# Side-chain changes in a minibinder against immunity protein 35

The target is immunity protein 35 of a polymorphic toxin system from the Terrabacteria group, possibly a single domain of it.

Target sequence: MASPPESTKTSLRQRLLARARERWPQLATVNVRHHGAFAYITGELADGTTLPLMRLRYTGSARDWGFAIYRASHEDYENSILPSGYPFGTPQEALDCACGLYLNDTTAWLKPPTN

Starting minibinder sequence: SLFKNMKFPPEFQQAFQFFVHLLYLTPGYEDWSEEEYEKFFEKNREKLIILVGSDEAFEEFKRRFLEGLREARQ

The two are predicted to dock like this:
């Protein structure tokens, strides 16, 4: 599987940070670690807690990523379905899915991002 | 996975996906008794009602989920 280009890595981080600032003020920041085709996303809370959120799989586009949710139950990632009903989505859709779950805001599942 | 063969009508699909994601946060859910699942459903009733629309729909969703769980474990 091909790794994302450096410009795509930068774009991913910028999109996630912008969405976090816009929708998820509980997050002090978002961190992205790349390995192969995968991007591993964690959130940092104001108290210093690191919150594993999701894994995104590069598909050839900076706007459309394969989605896996972090499973605290198994300390791993599980390919799963976004609230849209698709296993792929934008970085913003993915962040809203994971944060709606881990930050306990079910409204994120009712109103997918407009893009 | 335990949930792969569970089928739900369209009105319950989003609640099903949400509930499965909630289970993913909780160590040991695969080994829970039905009583433990019932407690978890009750803990999350208000969130699930947002997605299914009513107390009646919540009870029907829960009934279907537990039935599917029993079938998956046989």
């Amino acid at each position: 599987m091909a790794s994302p280009p450096e410009s795509t890595k930068t774009s991913l981080r910028q999109r996630l940070l912008a969405r976090a600032r816009e929708r998820w003020p509980q997050l002090a920041t978002v961190n992205v670690r790349h390995h192969g085709a995968f991007a591993y996303i964690t959130g940092e809370l104001a108290d210093g807690t690191t919150l594993p959120l999701m894994r995104l799989r590069y598909t050839g586009s900076a706007r459309d990523w394969g989605f896996a949710i972090y499973r605290a139950s198994h300390e791993d990632y599980e390919n799963s379905i976004l609230p849209s009903g698709y296993p792929f989505g934008t970085p913003q859709e993915a962040l809203d899915c994971a944060c709606g779950l881990y930050l306990n805001d079910t409204t994120a599942w009712l109103k997918p991002p407009t893009n | 996975s335990l949930f792969k063969n569970m089928k739900f009508p369209p009105e319950f699909q989003q609640a099903f996906q949400f509930f499965v994601h909630l289970l993913y946060l909780t160590p040991g859910y695969e080994d829970w008794s039905e009583e433990e699942y019932e407690k978890f459903f009750e803990k999350n009733r208000e969130k699930l009602i947002i997605l299914v629309g009513s107390d009646e729909a919540f009870e029907e969703f829960k009934r279907r989920f537990l039935e599917g769980l029993r079938e998956a474990r046989q």

All structures and binding outcomes here come from computed predictions of the interface, not from measurement.

## 1. Y29S

The first candidate carries Y29S, which is strongly disfavored by the calculation. In the starting design, binder Tyr29 sits in a loop and rests against Ser73 and His74 of the target. Serine keeps a hydroxyl but gives up the ring, probably the surface that covers these residues. The candidate cannot be placed reliably on the target, and the starting design remains the current lead.

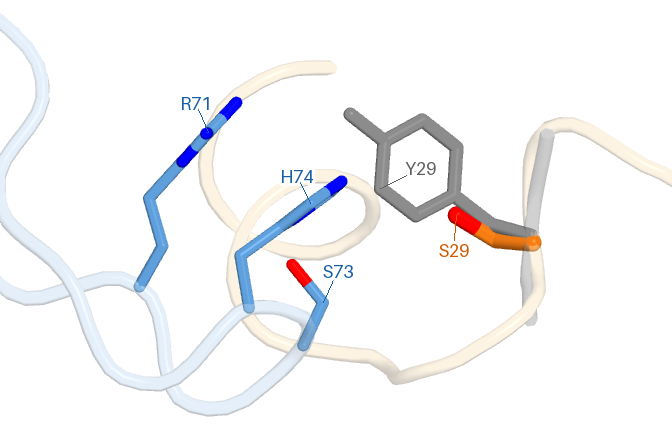
Y29S overlaid on the earlier pose, with the old side chain gray, the new one orange, and target Arg71, Ser73 and His74 blue. Dashes in these pictures mark polar contacts in a single prediction; the description keeps to bonds found in a majority of the models.

## 2. L23K

With L23K, in the binder's first helix, computed binding goes down sharply. Leu23 only grazes target Ser73, and the lysine variant has no dependable bound structure, so the contacts do not explain the loss. One possibility is that this leucine supports the binder's own fold in a way that a charged side chain cannot.

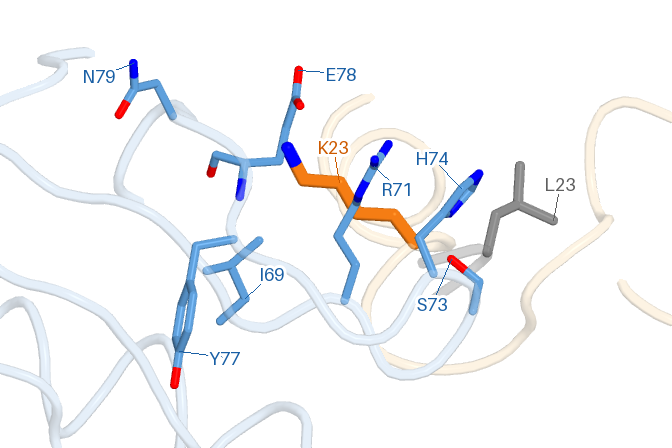
L23K overlaid on the earlier pose, with target residues including Arg71, Ser73 and Glu78.

## 3. Y29R

Y29R is predicted to destabilize the complex greatly. The tyrosine's packing against target Ser73 and His74 gives way to an uncertain binding mode. Since long arginine fares badly, as short serine does, reach alone seems insufficient at this loop position.

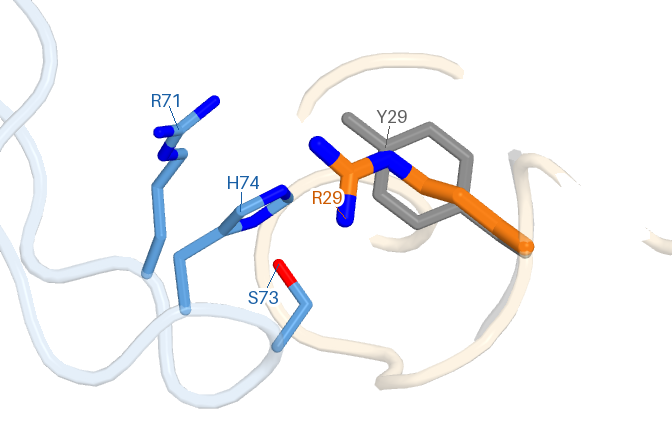
Y29R superimposed on the earlier pose beside target Arg71, Ser73 and His74.

## 4. H21N

The predicted effect of H21N is strongly negative. From the first helix, binder His21 lies against target Ile69, Leu101 and Trp109 and hydrogen-bonds to target Ser80. Asparagine can also form hydrogen bonds, but its small amide is probably a poor match for such nonpolar neighbors. No trustworthy arrangement of the complex emerges to confirm this.

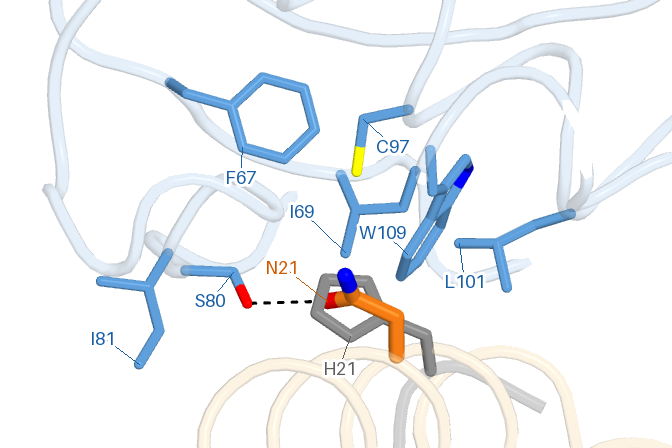
H21N among target residues including Ile69, Ser80, Leu101 and Trp109.

## 5. Y29Q

The change Y29Q is predicted to impair binding severely, and it leaves the binder's placement unresolved. Glutamine is neutral and intermediate in length between serine and arginine. All these replacements lack an aromatic ring, which suggests that target Ser73 and His74 are best met by a broad, flat side chain.

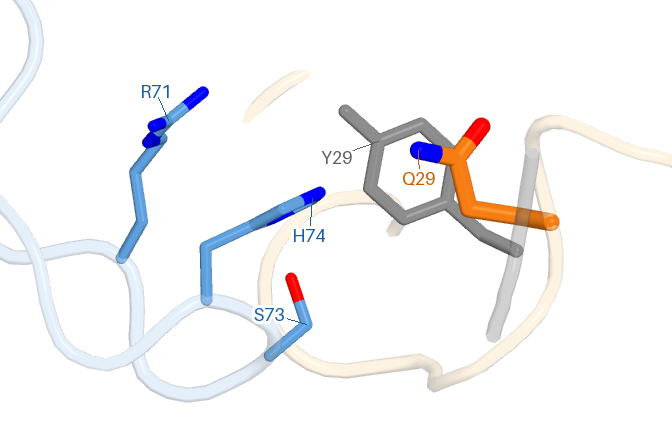
Y29Q with target Arg71, Ser73 and His74.

## 6. Y24H

The calculation heavily disfavors Y24H. Binder Tyr24, in the first helix, packs against target Ile69, Arg71 and Glu78, while its backbone hydrogen-bonds to target Ala72 and Ser73. Histidine offers the same backbone groups but a smaller, more polar ring, which may cover this patch less well. Its contacts cannot be assigned with confidence, and the starting design is still the current lead.

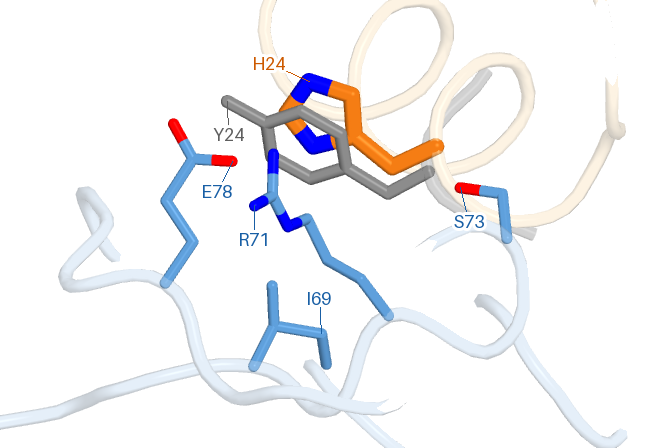
Y24H with target Ile69, Arg71, Ser73 and Glu78.

## 7. Q14K

Computed binding goes up markedly with Q14K, and this candidate becomes the current lead. Binder Gln14, in the first helix, hydrogen-bonds to the backbone of target Trp109. Lysine preserves that bond and also lies against target Pro83. Farther along the helix, binder Gln17 gains packing with target Trp109, and binder Phe18 with target Leu101. Lysine's long hydrocarbon stem and terminal donor plausibly allow both packing and bonding, helping the helix settle more closely.

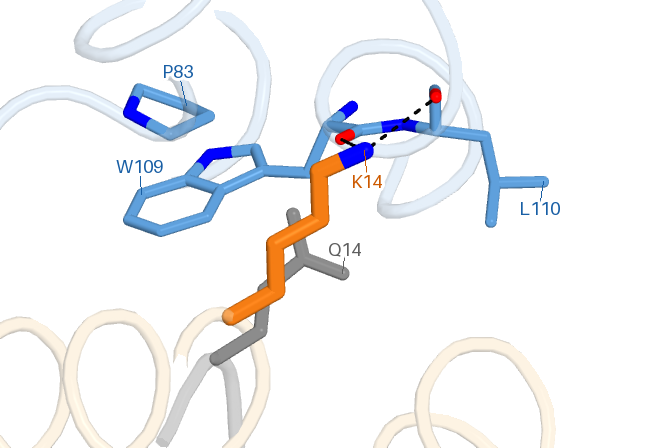
Q14K with target Pro83, Trp109 and Leu110.

## 8. L25F

Added to the Q14K lead, L25F is predicted to destabilize the complex substantially. Binder Leu25, in the first helix, meets target Tyr102 in the current lead, whereas the phenylalanine variant finds no convincing placement. Both side chains are hydrophobic, so the likely difficulty is shape: a larger, rigid ring may not fit where leucine does.

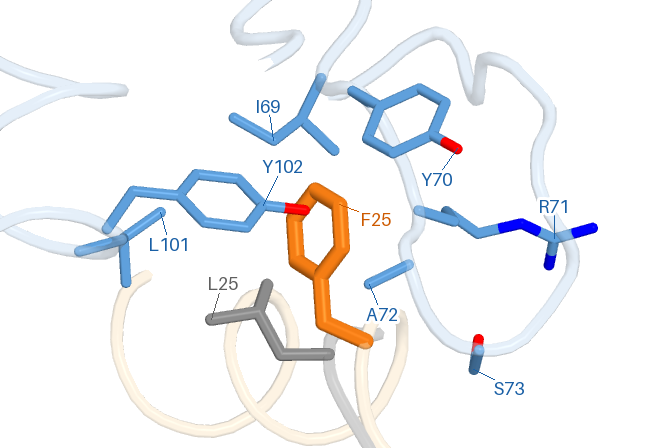
L25F overlaid on the earlier pose, with target residues including Ile69, Leu101 and Tyr102.

## 9. Y29S with Lys14 present

Y29S returns in the candidate Q14K+Y29S, and its predicted effect is again strongly negative. This time the bound model can be interpreted. Binder Tyr29 packs against target His74, but Ser29 makes no lasting contact with the target. The hydrogen bond that neighboring binder Glu30 makes to His74 in the current lead also disappears, suggesting that the ring helps position the loop around it.

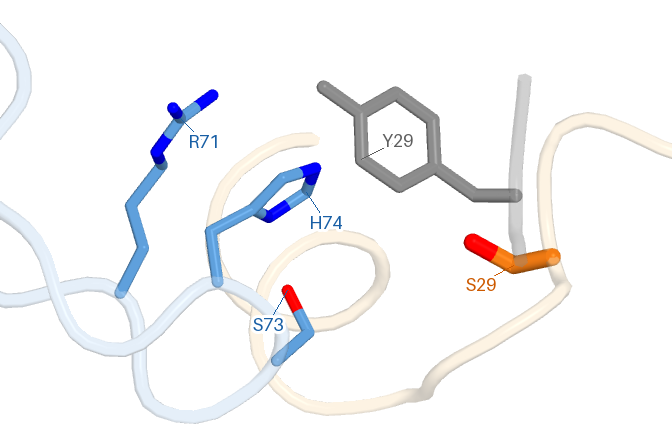
Y29S beside target Arg71, Ser73 and His74.

## 10. Y24H with Lys14 present

In Q14K+Y24H, computed binding falls far below that of the current lead. Binder His24 retains the packing against target Arg71 and the backbone bonds to target Ser73. It forms a hydrogen bond to target Glu78, but no longer packs against that residue or target Ile69. Elsewhere, binder Lys47 gains packing with target Asn104, while binder Glu30 loses its bond to target His74. The new interactions apparently cannot repay the loss of tyrosine's wider coverage and of the loop bond.

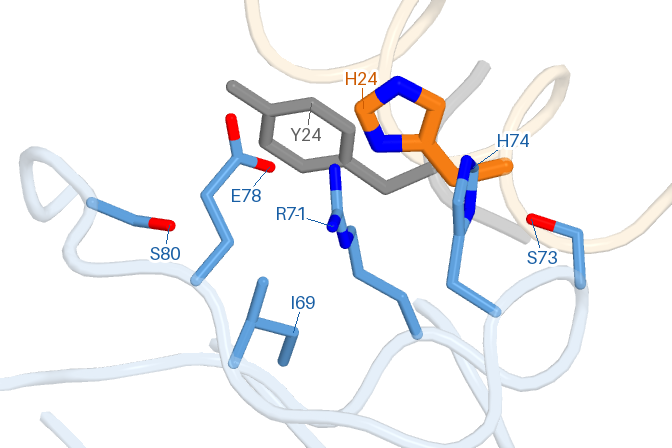
Y24H among target residues including Ile69, Arg71, His74 and Glu78.

## 11. E30S

E30S is predicted to impair binding. Glu30, in the binder's loop, hydrogen-bonds to target His74, and serine keeps no consistent hold on the target. A carboxylate is a good acceptor for a histidine NH, whereas serine is uncharged and probably too short to reach.

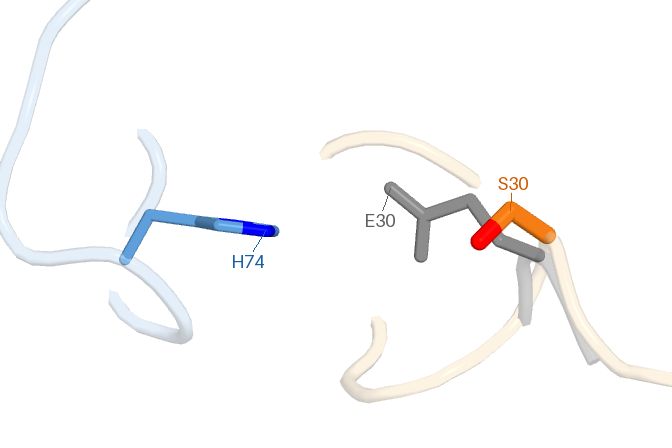
E30S with target His74.

## 12. E30Q

E30Q is strongly disfavored by the calculation. Glutamine has nearly the shape of glutamate, yet binder Gln30 only brushes target His74, without the hydrogen bond. Length alone therefore seems inadequate. The negative charge probably matters, especially if that histidine is partly protonated.

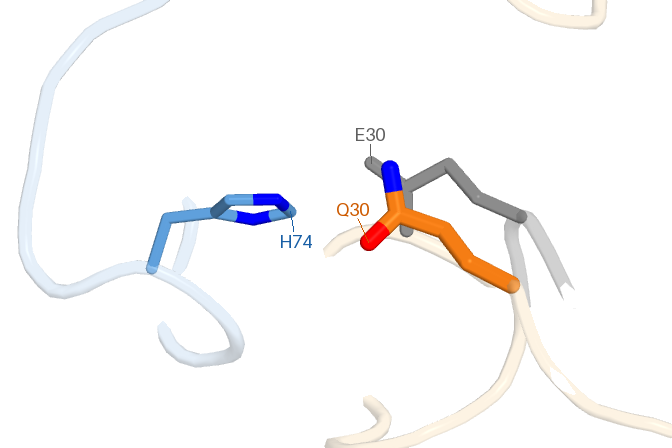
E30Q beside target His74.

## 13. H21N with Lys14 present

On the Q14K lead, H21N again sends computed binding steeply down. Binder His21 here nestles among target Ile69, Ser80, Leu101 and Trp109 and bonds to Ser80, while the asparagine variant has no well-defined binding mode. The predicted benefit of binder Lys14 evidently does not make up for removing this ring.

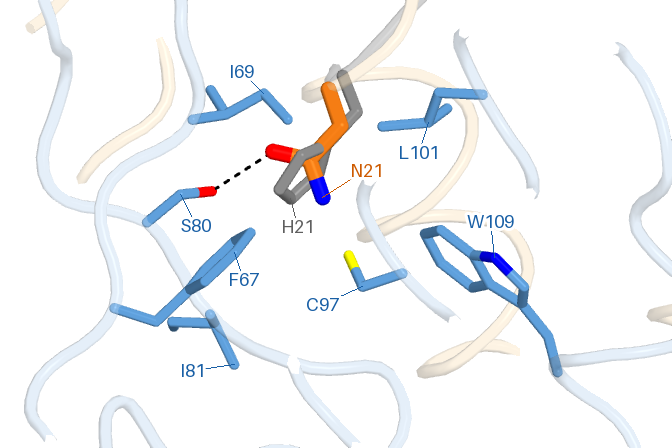
H21N with target residues including Ile69, Ser80, Leu101 and Trp109.

## 14. F18I

F18I leaves computed binding about the same and is not carried forward. In the first helix, binder Phe18 touches target Leu101, Thr106 and Trp109, of which isoleucine keeps only Trp109.

The neighboring contacts rearrange. Binder Gln17 exchanges packing against target Trp109 for a hydrogen bond to target Ser80, binder Leu22 picks up Trp109, and binder His21 loses its packing with target Ile69 and Trp109. These gains and losses may roughly cancel, allowing a smaller hydrophobic residue to serve.

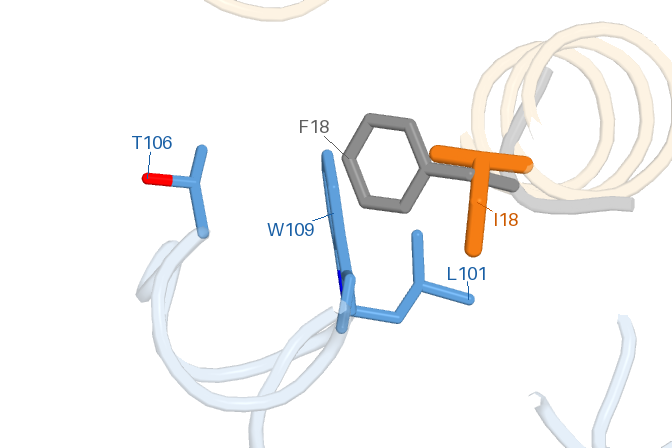
F18I with target Leu101, Thr106 and Trp109.

## 15. E30T

E30T has a large negative predicted effect. Binder Thr30 loses the bond to target His74 and makes no persistent contact in its place, and binder Pro27 no longer rests on target Ser73. Besides removing the carboxylate, β-branched threonine may distort the loop, which could explain why its penalty exceeds serine's.

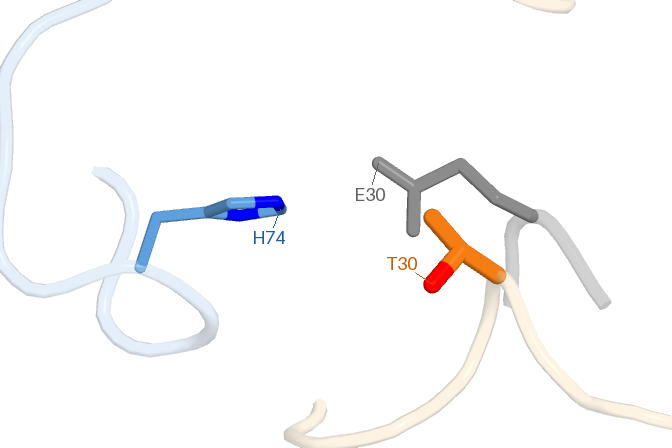
E30T with target His74.

## 16. I50M

I50M is predicted to improve binding, making Q14K+I50M the current lead. Ile50, in the binder's second helix, lies against target Thr106 and Leu110. Methionine maintains those contacts and extends to target Thr107. Its longer, unbranched side chain probably follows the surface of this target helix more easily while remaining nonpolar.

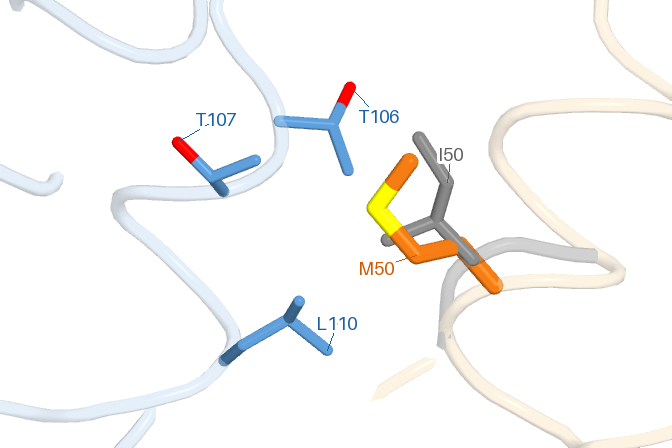
I50M with target Thr106, Thr107 and Leu110.

## 17. H21F

Against Q14K+I50M, the predicted effect of H21F is roughly neutral, and histidine is retained. Binder Phe21 keeps the packing with target Ile69, Ser80, Leu101 and Trp109 and also reaches target Phe67 and Cys97. It cannot hydrogen-bond to Ser80, however, and binder Phe18 loses contact with target Leu101. Added nonpolar burial may offset these losses. Taken with H21N, this suggests that a ring filling the site matters more than the ability to form a hydrogen bond.

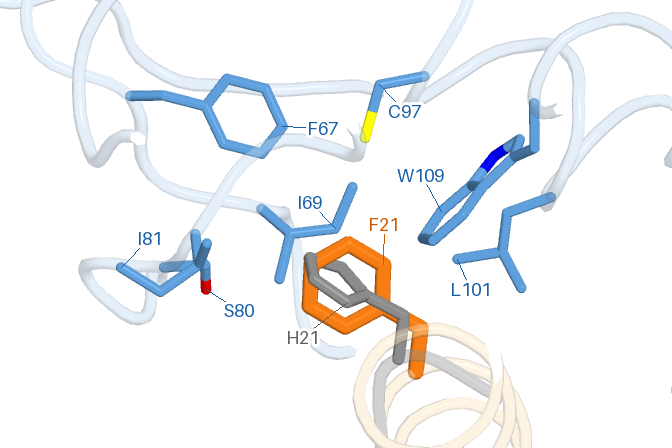
H21F among target residues including Phe67, Ser80, Cys97 and Trp109.

## 18. T26V

Computed binding is essentially unchanged by T26V, so the current lead stands. In this binder loop position, threonine and the similarly shaped valine both merely skim target Ser73. Binder His21 loses its packing against target Ser80 at no evident cost. The threonine hydroxyl appears to contribute little.

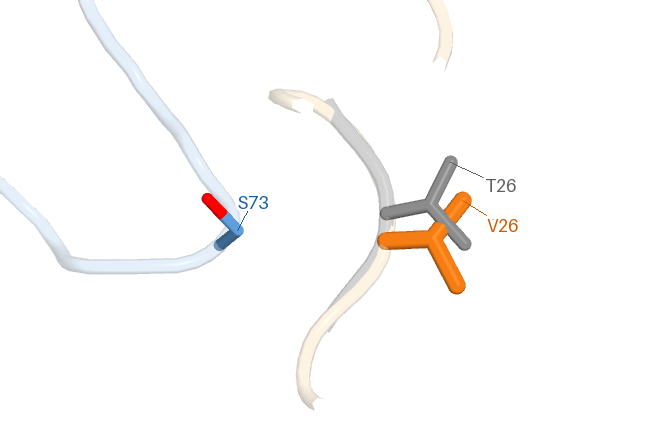
T26V with target Ser73.

## The resulting design

The best design overall is Q14K+I50M, which the calculation strongly favors over the starting design and whose interface is predicted with confidence.

Final sequence: SLFKNMKFPPEFQKAFQFFVHLLYLTPGYEDWSEEEYEKFFEKNREKLIMLVGSDEAFEEFKRRFLEGLREARQ

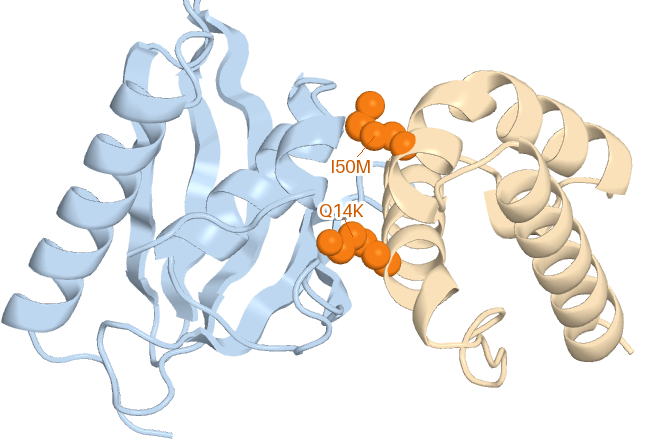
The whole final complex, with the target pale blue, the binder pale orange, and the side chains changed by Q14K+I50M as orange spheres.

## What the predictions favor against this target

The binder's first helix carries much of the modelled interface. The predictions favor lysine at position 14, bonded to the backbone of target Trp109. Position 21 needs a ring, either histidine or phenylalanine, among target Ile69, Leu101 and Trp109. Tyrosine is preferred at 24, spanning target Ile69, Arg71 and Glu78, and leucine at 25, against target Leu101 and Tyr102. Position 18 is more permissive, accepting phenylalanine or isoleucine.

In the following loop, the calculation prefers aromatic Tyr29 and acidic Glu30, which engage target His74 together, while position 26 tolerates threonine or valine. In the second helix, flexible methionine at 50 is favored over isoleucine against target Thr106, Thr107 and Leu110. Binder Gln17, Leu22, Pro27, Lys47 and Leu51 also contact the target, but their preferences are untested.

The predictions argue against shrinking the rings at binder positions 21 and 24, removing the ring at 29, neutralizing Glu30, or enlarging Leu25 to phenylalanine. They also disfavor lysine at 23, a reminder that a residue with little target contact is not necessarily free to change.